# Designing a nanobody against an XRE family regulator

The target is an XRE family transcriptional regulator from Burkholderiaceae.

Target sequence: MTDFGKFVRARRKVLKLTQTELARRLGVDDAYVSAIERGVRTPGDVVFIDQLGRALALDIDGRLELEEVAESSKRLLRLSDPLPLYKYRVIAALVGDQALTEADMETIAKVHAAIVQIRNATASTASIDSGGAM

Starting nanobody, numbered sequentially: QVQLVESGGGSVQPGESLRLSCQASGRSISSFLMAWYRQAPGKQRELVARITRFGKTDYGDSAWGRFTISRDNTRNTVYLQMTSLNVEDTAVYYCNGKLFDYSPDGGVDDYWGRGTQVTVSS

Backbone model:
Amino acid sequence: MTDFGKFVRARRKVLKLTQTELARRLGVDDAYVSAIERGVRTPGDVVFIDQLGRALALDIDGRLELEEVAESSKRLLRLSDPLPLYKYRVIAALVGDQALTEADMETIAKVHAAIVQIRNATASTASIDSGGAM
Amino acid sequence: QVQLVESGGGSVQPGESLRLSCQASGRSISSFLMAWYRQAPGKQRELVARITRFGKTDYGDSAWGRFTISRDNTRNTVYLQMTSLNVEDTAVYYCNGKLFDYSPDGGVDDYWGRGTQVTVSS
């Protein structure tokens, strides 16, 4: 389910390793590998991520990707301080809504993308029409 | 089918600056690890800079402190700003994009541009 779990599973299969074989390389139970791949367990610490990169025979680019998906899959977001109340209220509402589906979140993401596109287009048009610089 | 097209190469004097662009088409680069490599005559291709999809950068030894990689996902473009150029920077510069496929059949899709020549003449 997580990008981390998907990455690990895909790389293991490219190497033609079973979950048991990968677990042996890592010194963990195969159940632990299974939990990571299903996204049930959060990524481990920096030491574990480094061990995983070696066990998956990743080159430098692959290790960078592994680190990126591990960080994004921790489900931790650090908010800037201060966060305006109007932003905080929306974020808190979305986080607290246990009924939101993946499709709902895709719709929300599309709305945000549309807002950004409109803002960028309005700024560009205003600069051109008013004779200002970009 | 992803295509990467470099531009902005040319001839410059030592100490001058140059900005390379890599325009991608066929797919958004927002999920790509993007990089610049270079190859001087008679030498192996070497990393210049890379930038992850979340904006982390990493530089080769020859580029550190002088070159800056950046990406603009809305324009589907990656840039390499080069400053304080010297004769040793003469090379063909290649844009590279890696897409990690997380499907069960997955691997790494590796895309290369055709390169742009940078010449620094003393």

Every structure and binding outcome here is computed, and none is measured.

## Step 1

Problem: How does K to H at position 98, in the binder's CDR3, fare?

Solution: It is predicted to bind worse, so the starting design remains the running best. Histidine largely gives up lysine's positive charge, but neither design docks reliably, so contacts cannot explain the result.

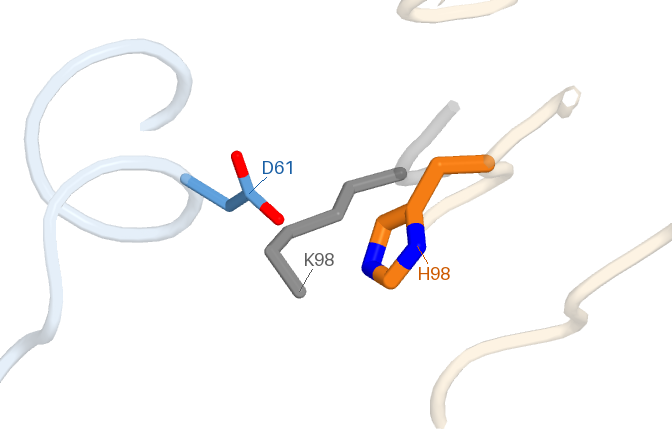
K to H at position 98 near target D61, with the old side chain gray, the new one orange and target residues blue. Only one of the repeated predictions is pictured each time, with dashes for its possible hydrogen bonds; a bond that most other predictions lack is treated as absent in the text.

## Step 2

Problem: What follows from V to N at position 108, in CDR3?

Solution: Predicted binding is worse, and the mutation is dropped. A hydrophobic side chain becomes polar, with no dependable pose before or after to interpret.

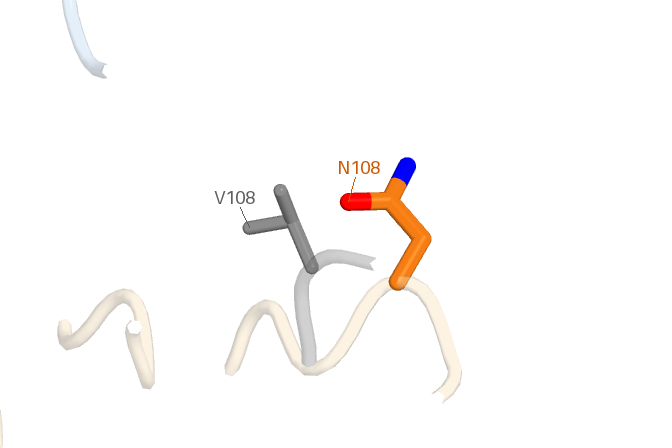
V to N at position 108, with the old binder overlaid on the new pose and no target residue nearby.

## Step 3

Problem: What happens in CDR2 with F to S at position 54 and D to F at position 58?

Solution: The pair is predicted to bind better and becomes the running best. A credible pose appears: binder S54 hydrogen-bonds to target E68, including through backbone, and binder F58 rests against target L64. Removing a negative charge near an acidic surface may also help, though neither mutation is tested alone.

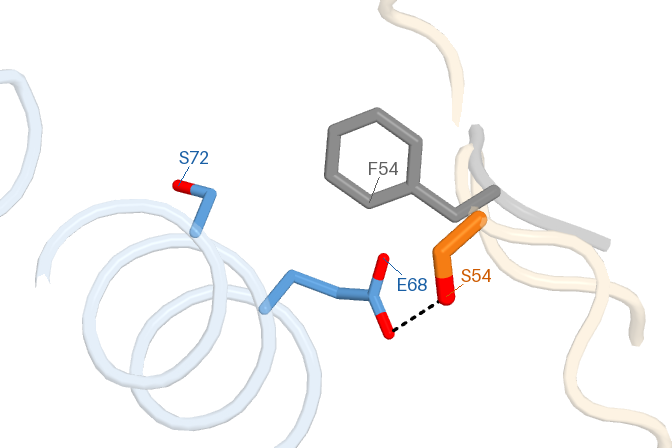
F to S at position 54, with target E68 and S72.

## Step 4

Problem: What does L to E at position 33, in CDR1, do?

Solution: The variant is predicted to bind far worse and is discarded. Leucine lies against target D61, whereas with glutamate the pose becomes uncertain, plausibly because the two acids repel.

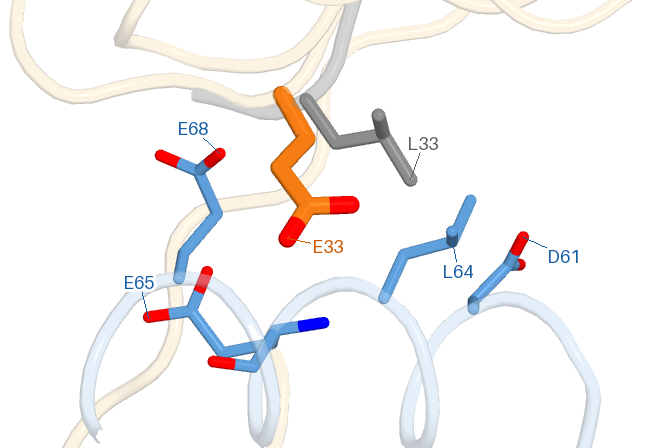
L to E at position 33, with target D61, L64, E65 and E68.

## Step 5

Problem: How do T to R at position 52 and R to K at position 53 (CDR2) combine with Y to I at position 102 (CDR3)?

Solution: Predicted binding is far worse, and the running best stands. Beforehand, binder T52 hydrogen-bonds to target E68, and binder R53 forms a salt bridge with target E65. Binder Y102 sits against target D3, K6, F7 and V69 and hydrogen-bonds to E65. Afterward no reliable pose remains, and the blame cannot be assigned to one mutation.

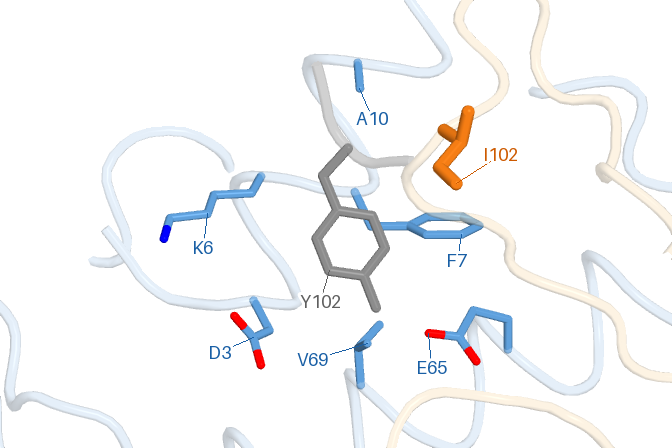
Y to I at position 102, overlaid on the earlier pose, with target D3, K6, F7, E65 and V69.

## Step 6

Problem: What about R to K at position 53 alone?

Solution: This is predicted to bind better and is carried forward. Lysine keeps the salt bridge to target E65 and the contact with E68, so the contacts do not explain the gain. The result suggests that step 5 suffers from its mutations at position 52, 102 or both.

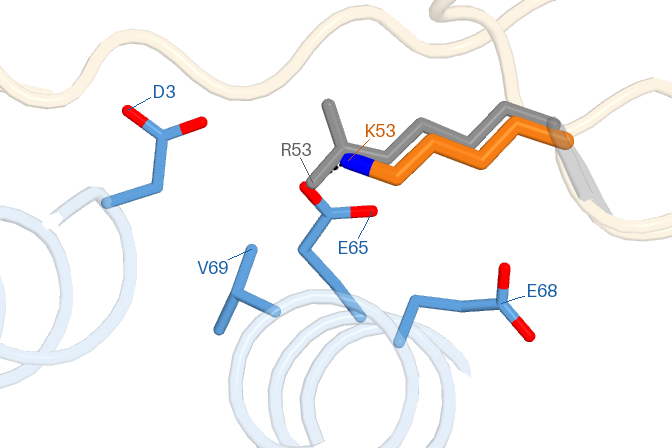
R to K at position 53, with target D3, E65, E68 and V69.

## Step 7

Problem: In CDR3, what comes of L to E at position 99 with Y to R at position 102?

Solution: The pair is predicted to bind far worse and is set aside. Binder L99 has no lasting target contact, while Y102 lies among target D3, K6, F7, E65 and V69. The variant no longer docks convincingly. Losing the aromatic ring and its hydroxyl is the likelier cause, though it is not isolated.

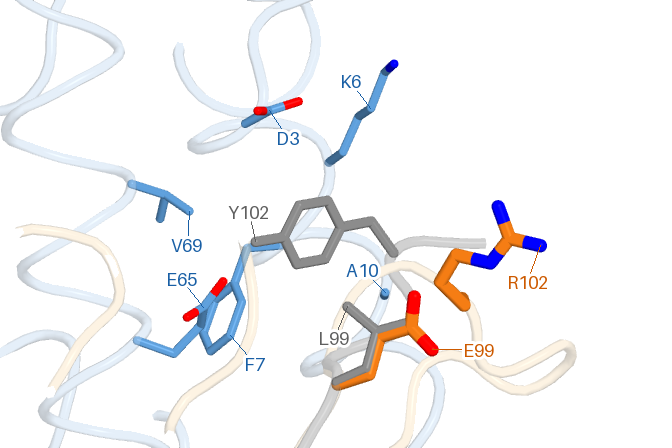
Y to R at position 102 and L to E at position 99, overlaid on the earlier pose, with target D3, K6, F7, E65 and V69.

## Step 8

Problem: How does L to I at position 33 compare with the running best?

Solution: It is predicted to bind worse, so leucine stays. Both isomers touch target D61. Elsewhere, binder F100 gains contact with target F7, but binder K56 loses its salt bridge to target E68. Branching nearer the backbone may shift the fit.

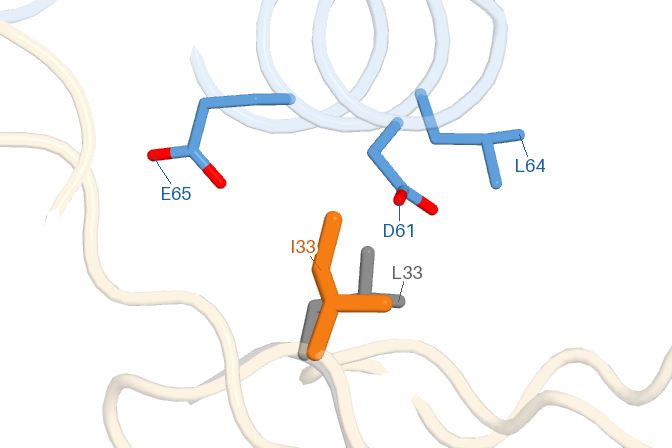
L to I at position 33, with target D61, L64 and E65.

## Step 9

Problem: What results from L to R at position 33, K to Y at position 53 and S to W at position 103, one in each CDR?

Solution: The combination is predicted to bind far worse and is dropped. In the running best, these positions respectively touch target D61, pair with E65 and graze A10. The variant has no trustworthy pose. Added bulk or the lost lysine charge could be responsible.

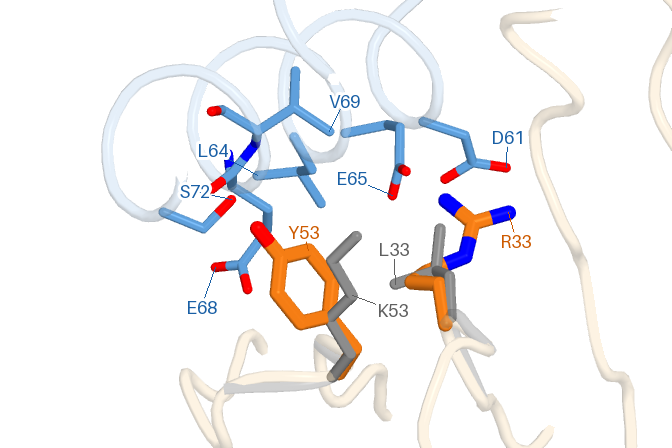
K to Y at position 53 and L to R at position 33, overlaid on the earlier pose, with target D61, L64, E65 and E68.

## Step 10

Problem: What is the effect of F to W at position 100, in CDR3?

Solution: It is predicted to bind better, giving a new running best. Tryptophan keeps phenylalanine's contacts with target D61, G62 and E65 and also reaches F7. The larger ring probably covers this patch more fully.

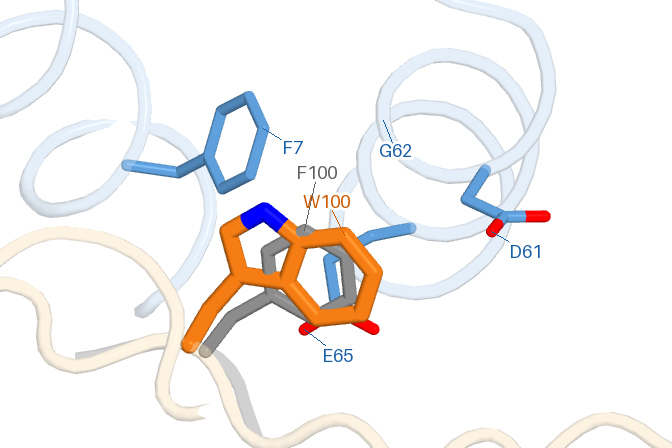
F to W at position 100, with target F7, D61, G62 and E65.

## Step 11

Problem: How do K to R at position 98 and V to A at position 108 fare together?

Solution: They are predicted to bind worse, and neither is kept. Lysine forms a salt bridge with target D61, and arginine bridges to both D59 and D61. Position 108 has no persistent contact either way, so the contacts leave the decline unexplained.

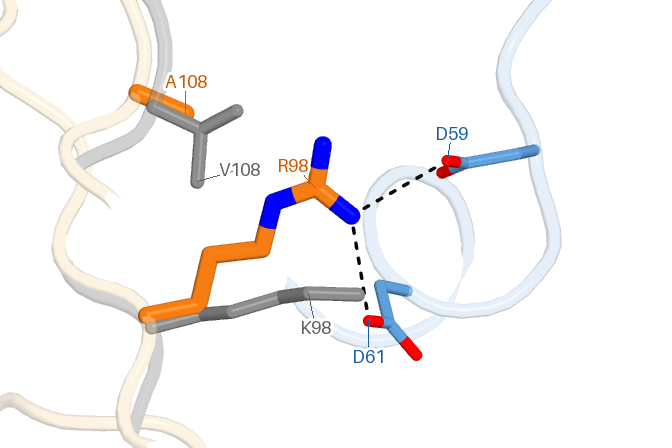
K to R at position 98 and V to A at position 108, with target D59 and D61.

## Step 12

Problem: What does S to T at position 103 do?

Solution: Predicted binding is about the same, and serine is retained. Either residue only brushes target A10, so the added methyl group seems to find little to engage.

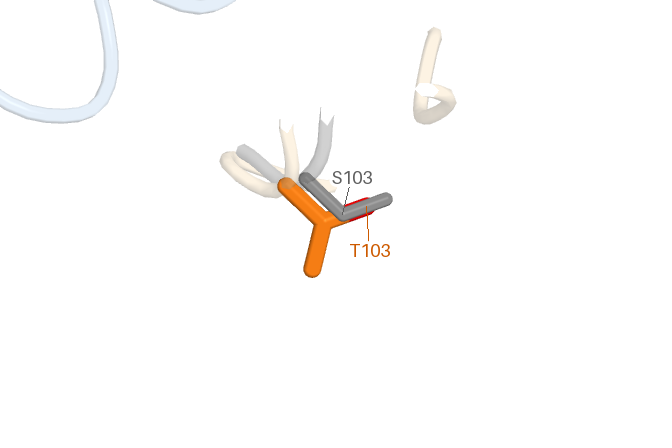
S to T at position 103, with no target residue close enough to draw.

## Step 13

Problem: What follows from T to S at position 52?

Solution: The variant is predicted to bind worse, so threonine stays. Serine preserves the hydrogen bond and contact with target E68 but not the contact with L64, and binder K56 loses its salt bridge to E68. Threonine's methyl group may help position CDR2.

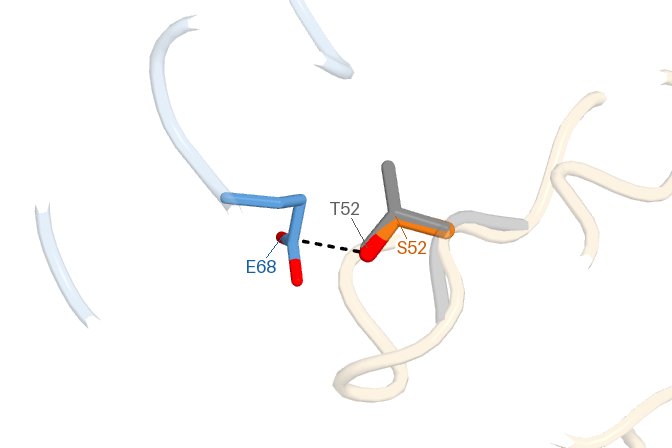
T to S at position 52 near target E68, with the old binder overlaid on the new pose.

## Step 14

Problem: What happens with S to K at position 31 (CDR1), K to R at position 56 (CDR2) and L to V at position 99 (CDR3)?

Solution: This design is predicted to bind better and becomes the running best. Binder R56 forms salt bridges with target E67 and E68, where lysine reaches only E68. Positions 31 and 99 make no stable contact before or after, and binder T52 loses touch with target L64. The added bridge is a plausible cause, but no variant isolates it.

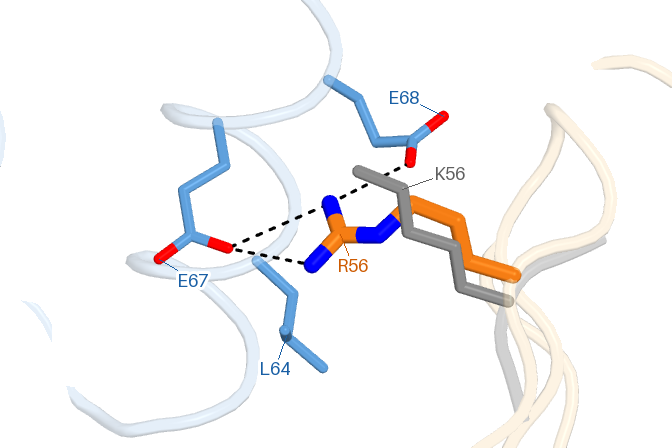
K to R at position 56, with target L64, E67 and E68.

## Step 15

Problem: How does CDR3 respond to K to R at position 98, S to E at position 103 and G to S at position 107?

Solution: Predicted binding is worse, leaving the running best in place. Arginine again adds a bridge to target D59, position 103 trades a faint contact with target A10 for one with K6, and position 107 stays unengaged. These contacts offer no clear cause.

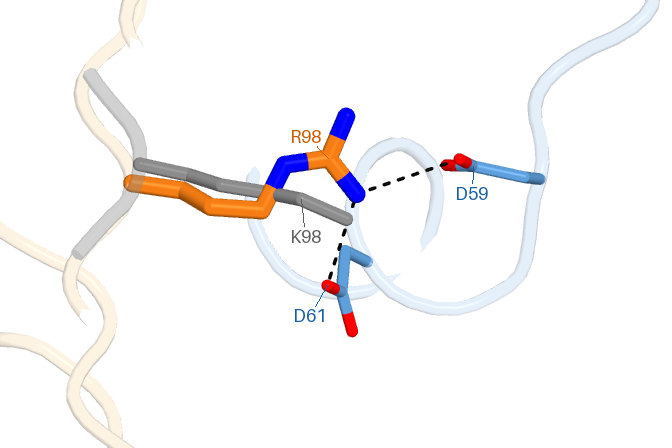
K to R at position 98, with target D59 and D61.

## Step 16

Problem: What if K to R at position 98 and S to E at position 103 come with V to A at position 108?

Solution: The variant is predicted to bind about equally well and is not adopted. Binder R98 bridges target D59 and D61, binder E103 skims target A10, and binder A108 finds no regular partner. Comparison with step 15 hints that losing G107 is costly, although position 108 also differs.

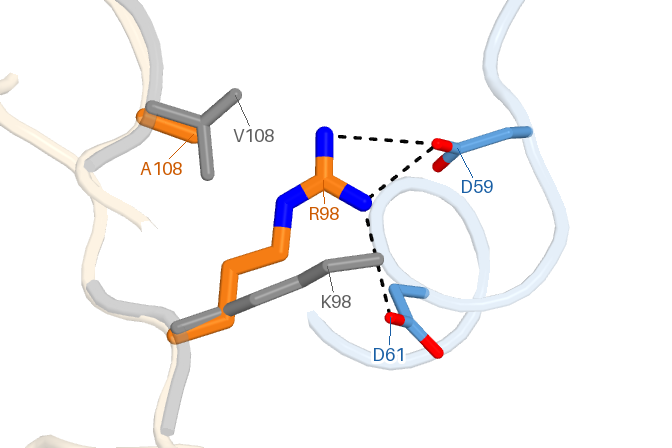
K to R at position 98 and V to A at position 108, with target D59 and D61.

## What the predictions favor

The overall best is the design from step 14: QVQLVESGGGSVQPGESLRLSCQASGRSISKFLMAWYRQAPGKQRELVARITKSGRTFYGDSAWGRFTISRDNTRNTVYLQMTSLNVEDTAVYYCNGKVWDYSPDGGVDDYWGRGTQVTVSS

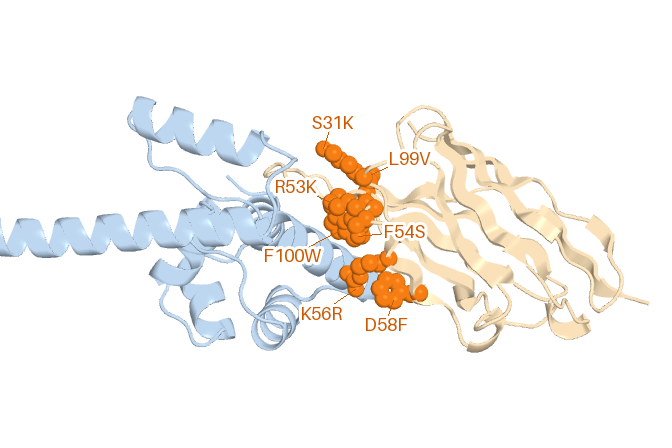
The final complex, with the target pale blue, the binder pale orange and side chains that differ from the start as orange spheres.

This design is predicted to bind far better than the start, with moderate confidence in its interface.

The predictions favor positive side chains facing a largely helical, acidic site. Binder R50 and K98 pair with target D61, binder K53 with target E65, and binder R56 with target E67 and E68. The binder's small polar T52 and S54 add hydrogen bonds to target E68.

They also favor large aromatics in CDR3, where W100 and Y102 both reach target F7, and hydrophobic side chains at binder L33 and F58, against target D61 and L64 respectively.

They disfavor glutamate or isoleucine at binder position 33, serine at 52 and, judging only from combined mutations, replacing Y102. An extra salt bridge is no guarantee: arginine at 98 adds one each time, yet no variant carrying it is predicted to bind better.